A tyrosine on a β-strand, with methionines nearby and charged side chains farther out, marks the site on bleomycin resistance protein that this 64-residue helical minibinder faces.

Target sequence: MELKKLAPNFAVQDIEKTVAFYRDVLGFKLEMAVPEDKSGVEQELTEKKKYIYAMMSRDGVEVMFQRTDSIGEDVPPLKGVPIGASVSFYIEVEDINALYQEIKPKAGVVKELETVWYGMQEFYVKDCNGYILGFAERK

Starting binder: GSEEFDEKVVEQVKELADEIEAQDLSSPTVWARFGEIVRVVKKAGPKALEVLQEAFRRIMKKKQ

Backbone model:
Amino acid sequence: MELKKLAPNFAVQDIEKTVAFYRDVLGFKLEMAVPEDKSGVEQELTEKKKYIYAMMSRDGVEVMFQRTDSIGEDVPPLKGVPIGASVSFYIEVEDINALYQEIKPKAGVVKELETVWYGMQEFYVKDCNGYILGFAERK
Amino acid sequence: GSEEFDEKVVEQVKELADEIEAQDLSSPTVWARFGEIVRVVKKAGPKALEVLQEAFRRIMKKKQ
């Protein structure tokens, strides 16, 4: 047996708002979305439609989002769990100074860019749902 | 060659979709599998994408 991939599936209340944030603030691209009527897979969000799932990627890093009612049906232990987690996500990047300058005015920076004792430069942001994303580069 | 290439990709999409359907996967797993395929078939042309869409609709209808 071999593990092949890890991709977080974030519970969110608003797929459309989340996709816009990850696209416009974090530079992810939408790969596909599923409308709430499950009529097909779409490669762009259509105005006036509501969605239950989206998959986004940047440079091979994949993230998924599922609307809370939908994820609660598929994974019952998540039903009624507040959005957020007791985890943070740690994303290695290149050119972290440029990324920080682009993201800082657009997002809630919860920890400013700094060099930490184990030799990484890091900063942390809160996404539009309250999830914490850390970005890091070895210097 | 591009017509012959498109037909080979279309057949591969059909085979992958049949495998997904046979496994009777949960909805999030089906969506993740289709998301990976969509990224690949974007460059193969509209015929491959339409085959993928028809397979998705068929699988989701069974899960209702």

That tyrosine is target Y53, and the binder meets the surface around it with its second and third helices. Each variant is compared with the baseline, meaning the best design so far. All structures and binding effects described here are computed, and none comes from an experiment.

## Variant 1: M60W

M60W, in helix 3, is predicted to be deleterious. The binder's methionine only grazes target K38, and with tryptophan in its place the model cannot position the binder reliably. The rigid ring may fit this edge less easily than a flexible chain, though so light a contact explains little. M60 stays.

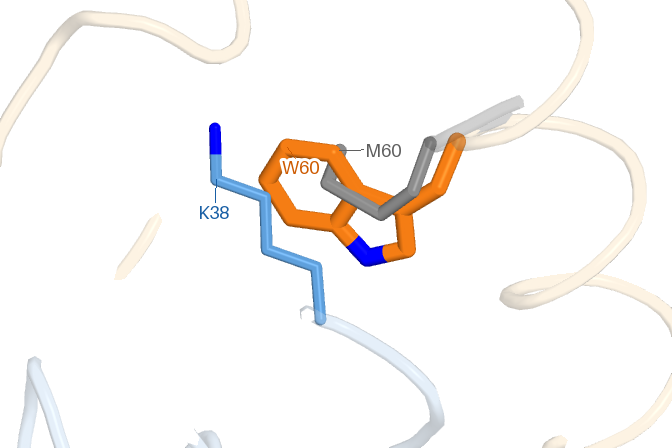
M60W laid onto the baseline's pose, with the old side chain in gray, the new one in orange and target K38 in blue. The close-ups each come from a single predicted structure, whose polar contacts are dashed; only those that persist from model to model count as bonds in the text.

## Variant 2: W31L

With W31L in helix 2, the design is less likely to bind, by the model. The tryptophan lies against target V34, I52, Y53 and Q66, a largely hydrophobic patch on the strands. The leucine variant has no dependable binding geometry. Leucine is also hydrophobic, but it probably cannot span the surface that the broad indole ring covers, and W31 is retained.

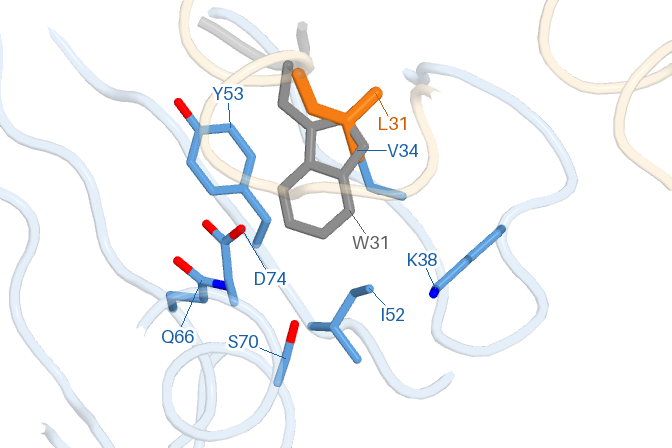
W31L among target V34, K38, I52, Y53, Q66, S70 and D74.

## Variant 3: K42A

K42A is expected to reduce affinity. This helix 2 lysine forms a salt bridge with target E31 and rests against target Q43. Alanine has neither the charge nor the reach to do the same, which plausibly accounts for the loss, although the variant's placement is too uncertain to show its contacts. The baseline keeps K42.

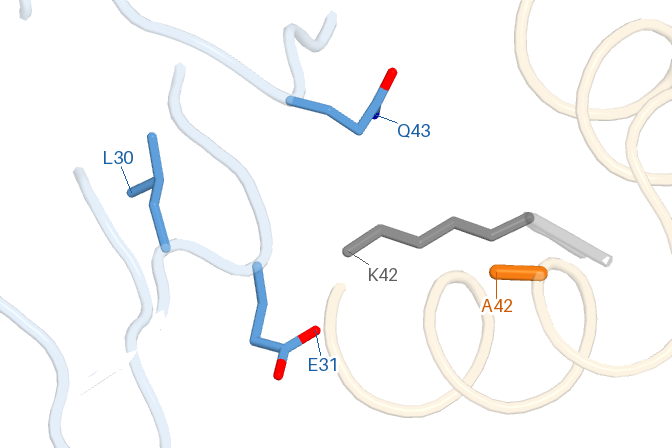
K42A beside target L30, E31 and Q43.

## Variant 4: R39K

R39K, in helix 2, scores above the baseline and is carried forward. Lysine does what arginine does here: it pairs with target E62, touches target E31 and sits near the like charge of target K5.

The differences appear elsewhere. Binder S27 now touches and hydrogen-bonds to target D74, and binder V38 meets target M32, while binder W31 loses contact with target Q66. The smaller cation may let the helix settle differently, a reminder to inspect the whole interface after even a conservative change.

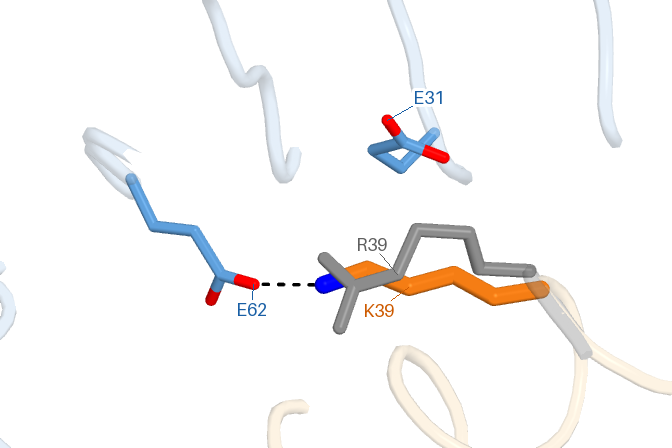
R39K with target E31 and E62.

## Variant 5: G35I

G35I is predicted to be strongly deleterious and is dropped. The glycine sits where helix 2 skims target M32 and M55, and with isoleucine the model finds no convincing arrangement of the complex. Glycine often marks a place where a helix passes very close to another surface. A bulky, β-branched side chain here would probably prop the two proteins apart.

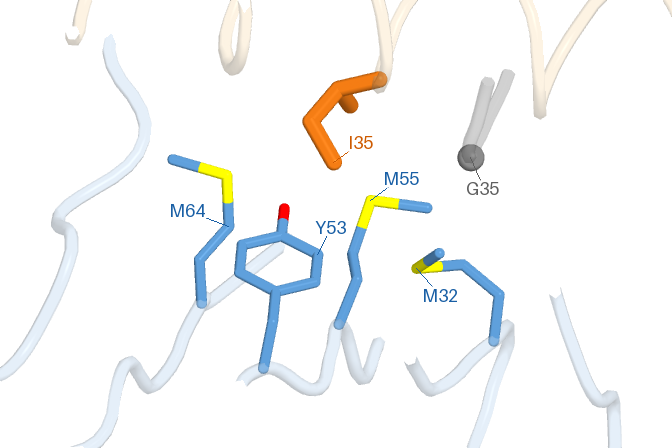
G35I facing target M32, Y53, M55 and M64.

## Variant 6: V38M

V38M is expected to enhance affinity, and the baseline becomes V38M/R39K. From helix 2, valine contacts target M32 and V41. Methionine keeps both and also reaches target Q43, suggesting that a longer, flexible nonpolar chain follows this surface better. Elsewhere, binder A32 comes against target M64, while binder S27 gives up its packing against target D74.

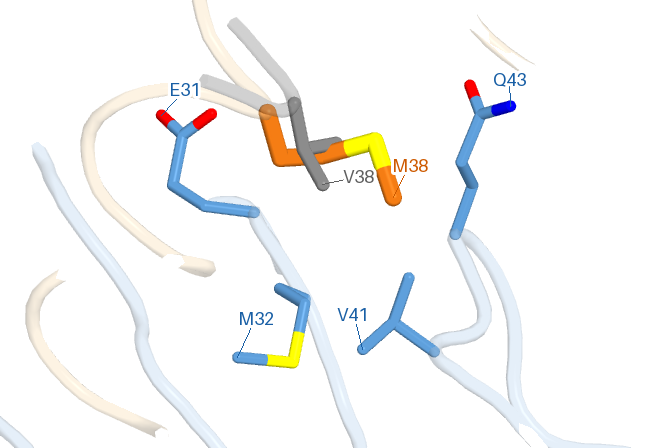
V38M near target E31, M32, V41 and Q43.

## Variant 7: D18K

D18K is predicted to be neutral. The position lies on helix 1, where neither aspartate nor lysine makes a lasting contact with the target. Even a full charge reversal seems to matter little this far from the interface, and the change is not adopted.

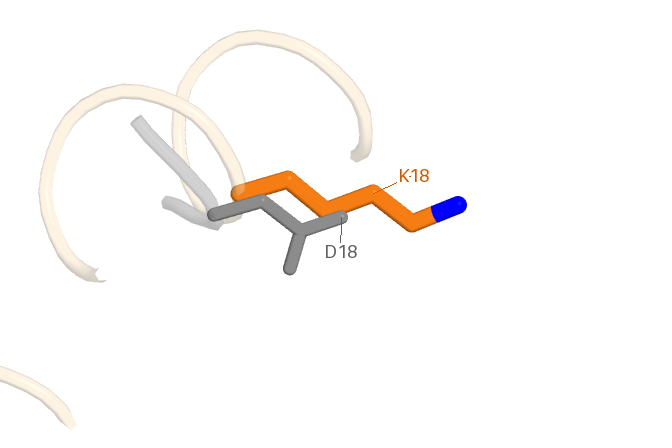
D18K, with no target residue near enough to be shown.

## Variant 8: L49P

L49P scores far below the baseline. The leucine makes only a glancing contact with target Q43, yet the proline variant cannot be placed with any certainty. The likelier cause lies within the binder: proline lacks the backbone amide hydrogen that helices rely on, and it may distort helix 3, which carries several interface residues. L49 remains.

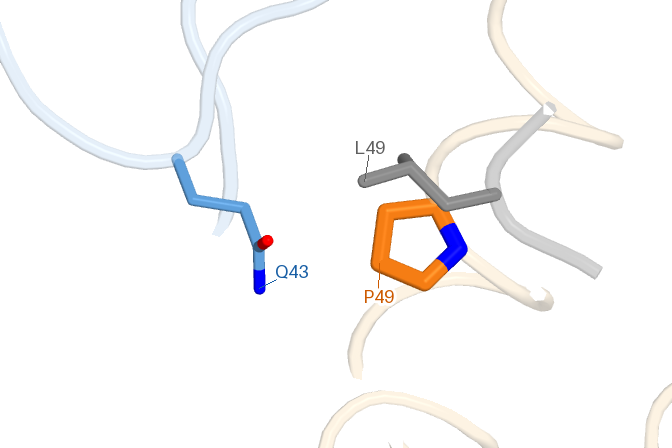
L49P next to target Q43.

## Variant 9: F56V

By the model, F56V makes the design much less likely to bind. The phenylalanine extends from helix 3 to target V34 and to K38, G40 and V41 in the adjoining target loop. With valine, the binding geometry is unresolved. Its short side chain probably leaves that space unfilled, and its β-branching is also less suited to a helix. F56 is kept.

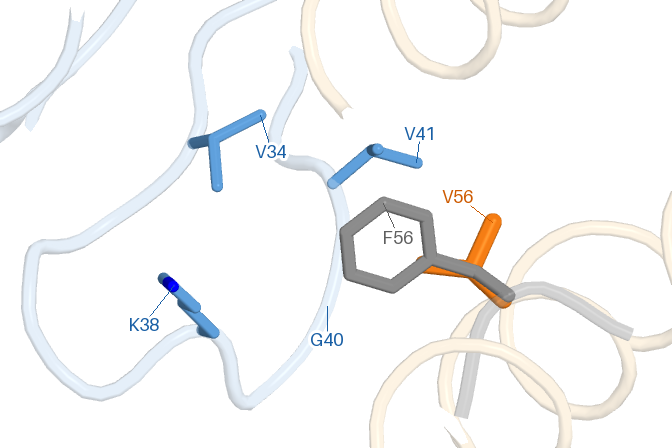
F56V against target V34, K38, G40 and V41.

## Variant 10: K39N

K39N is expected to reduce affinity, so lysine stays. In the baseline it lies along target E31 and E62 and forms a salt bridge with the latter, whereas asparagine merely brushes E31. Binder A32 and M38 also lose their contacts with target M64 and M32, respectively, and binder K42 loses a hydrogen bond to the backbone of target L30. Removing the positive charge near target K5 apparently does not make up for these losses.

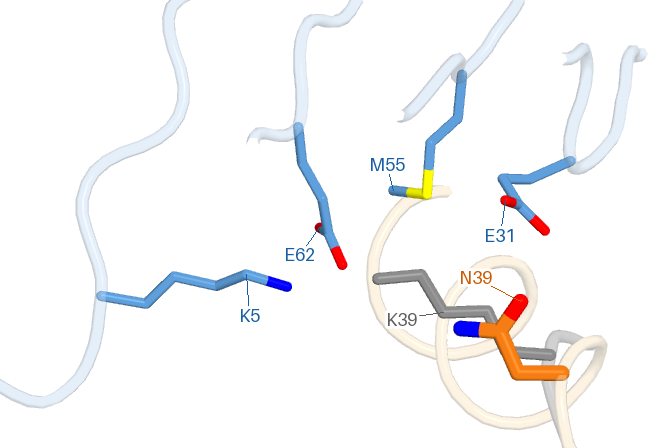
K39N with target K5, E31, M55 and E62.

## Variant 11: K39W

At the same position, K39W is predicted to be strongly deleterious and is set aside. Tryptophan gives up the salt bridge to target E62 and finds no consistent contact in exchange. Binder F34 now meets target V41, but binder A32 parts from target M64. Taken together, arginine, lysine, asparagine and tryptophan suggest that this spot between glutamates favors a flexible positive side chain, and that bulk is no substitute.

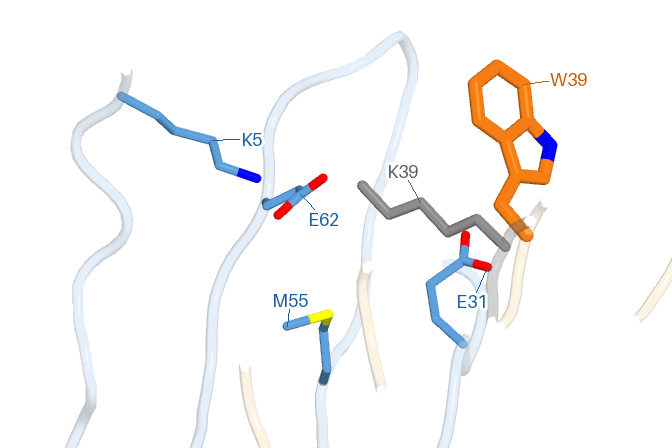
K39W amid target K5, E31, M55 and E62.

## Variant 12: A32W

A32W, in helix 2, scores about level with the baseline. Alanine touches only target M64, while tryptophan also reaches target K5 and A7. Binder S27 regains its packing against target D74, and binder K42 loses contact with target Q43. The added surface may be offset by the cost of accommodating the ring, but the contacts do not settle this. Alanine is retained.

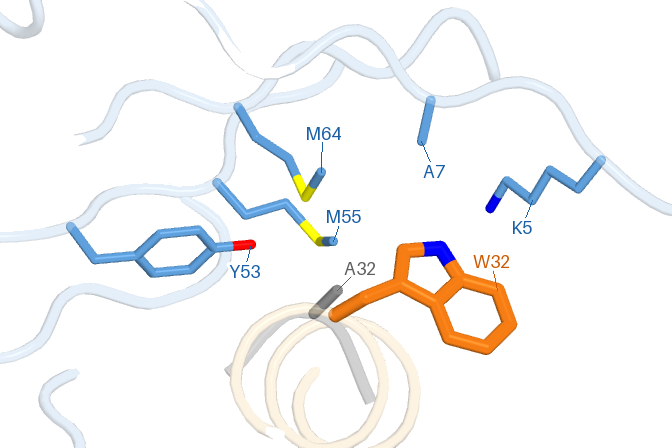
A32W near target K5, A7, Y53, M55 and M64.

## Variant 13: W31T

W31T is expected to reduce affinity sharply. In the current baseline the tryptophan spreads over target V34, K38, I52 and Y53, and with threonine the model gives no trustworthy complex. Threonine is smaller and more polar than the leucine tried earlier. Both results fit the inference that this patch needs a large nonpolar face, and W31 stays.

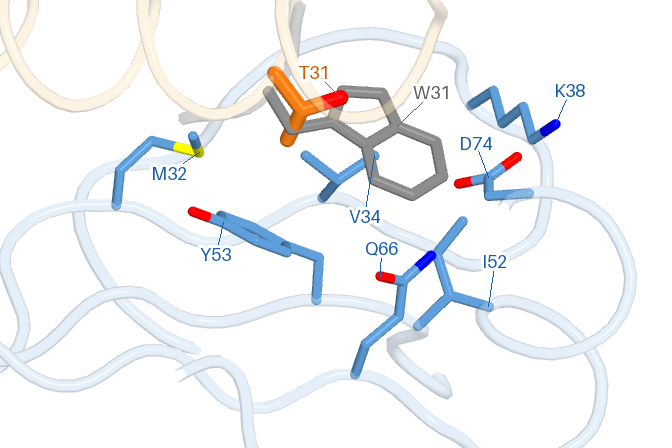
W31T among target M32, V34, K38, I52, Y53, Q66 and D74.

## Variant 14: G35S

G35S scores below the baseline and is not kept. Where glycine scarcely reaches target M32 and M55, serine presses against M55 and hydrogen-bonds to target Y53. Binder F34 also gains contact with target M32, while binder A32 loses target M64.

These contacts look attractive and do not explain the drop. Read alongside the larger penalty for isoleucine, the result suggests that even a small side chain crowds this position and nudges helix 2 out of its preferred seat.

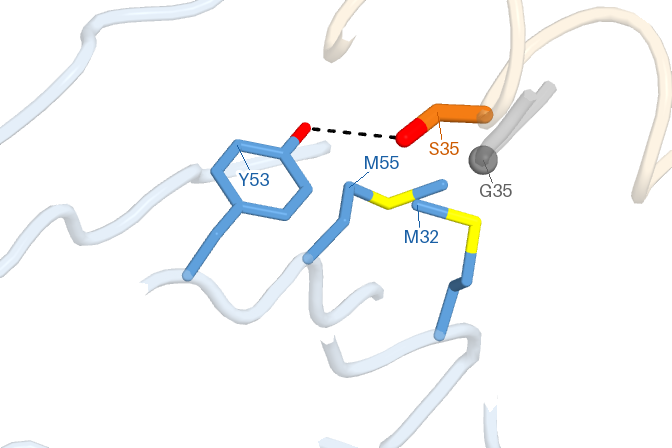
G35S facing target M32, Y53 and M55.

## Variant 15: A32M

A32M is predicted to be neutral. The binder's new methionine keeps alanine's contact with target M64 and adds one with target M55. As with tryptophan, touching more of the target brings no clear predicted gain. The position appears to tolerate larger nonpolar side chains without needing them, and the baseline keeps A32.

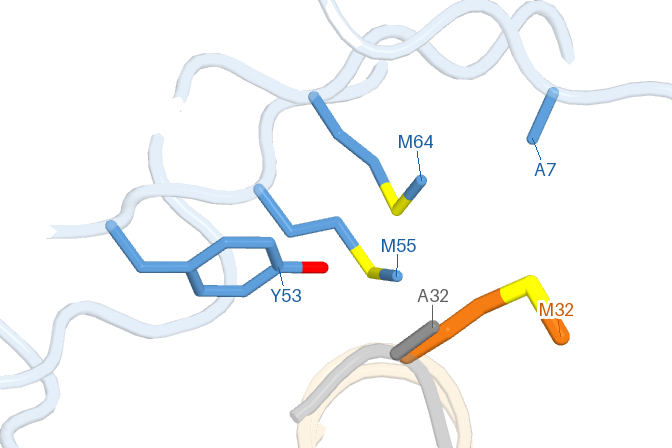
A32M beside target A7, Y53, M55 and M64.

## Variant 16: P28N

With P28N, the design is much more likely to bind, by the model, and the change joins the baseline. Near the start of helix 2, proline rests against target D74 and V75. Asparagine contacts target Q66 and D74, hydrogen-bonding to Q66 and, through its own backbone, to D74. Binder S27 also gains a backbone hydrogen bond to that aspartate, and binder S26 moves against it. Contacts from binder A32 to target M64 and from binder F56 to target K38 are lost.

The first turn of a helix exposes backbone NH groups, which make good partners for a carboxylate. Proline has no such NH, so replacing it plausibly lets target D74 cap the helix. This variant alone cannot separate the effect of removing proline from that of adding asparagine.

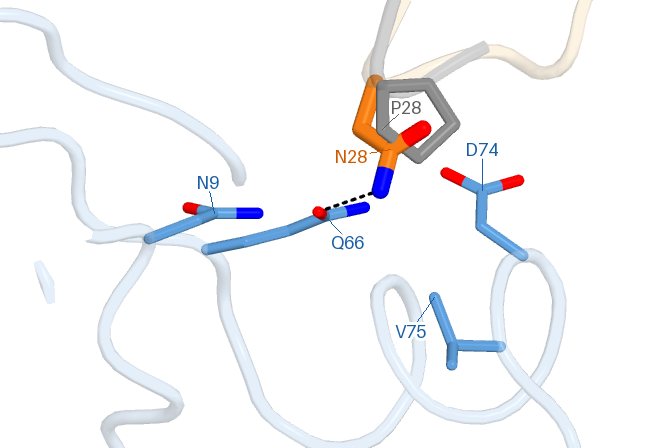
P28N with target N9, Q66, D74 and V75.

## Variant 17: S26P

S26P is expected to leave affinity about the same. In the loop before helix 2, serine and proline both lie against target D74. Unlike binder residues 27 and 28, this position makes no backbone hydrogen bond to the aspartate, which may be why proline is tolerated. S26 stays.

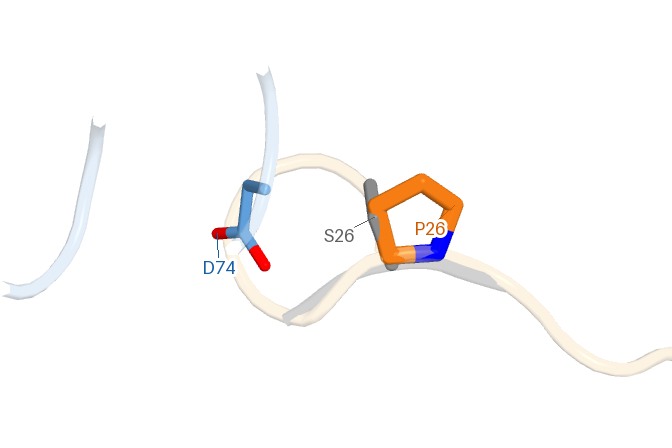
S26P next to target D74.

## What the target favors

The best design of the series is P28N/V38M/R39K. It scores far above the starting binder, and its interface is modelled with confidence.

Final binder: GSEEFDEKVVEQVKELADEIEAQDLSSNTVWARFGEIMKVVKKAGPKALEVLQEAFRRIMKKKQ

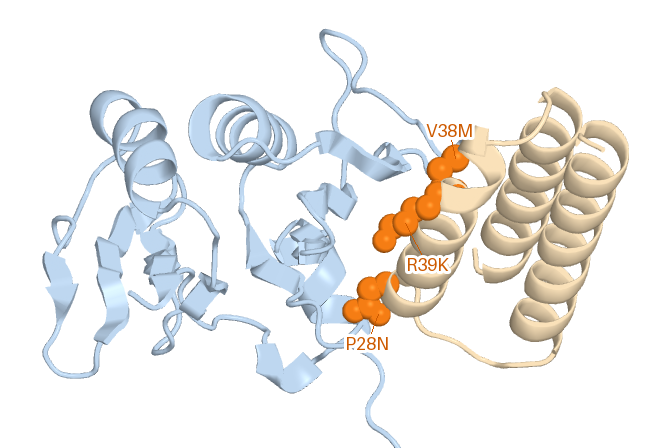
The whole final complex, with the target in pale blue, the binder in pale orange and the side chains that differ from the start as orange spheres.

The predictions favor a binder that lays helix 2 close against the target's strands. They call for a broad aromatic ring at binder position 31, over target V34, I52 and Y53, and for glycine at position 35, where space appears tight. At position 38, flexible methionine is preferred to valine for reaching target V41 and Q43. From helix 3, the ring of F56 covers target V34, G40 and V41. Binder Q53 and R57 hydrogen-bond to the backbone of the same target loop, and binder E36 pairs with target K5, though no variant tests these residues.

Around that core, the model favors lysines at binder positions 39 and 42, paired with target E62 and E31, respectively. It also favors asparagine at position 28, which hydrogen-bonds to target Q66 while the backbone at the start of the helix engages target D74.

The predictions argue against shrinking binder W31 or F56, adding a side chain at 35, removing the positive charge at 39 or 42, placing proline at 28 or 49, and putting tryptophan at 60. Extra bulk at binder position 32, proline at 26 and a charge reversal at 18 are tolerated but bring no predicted benefit.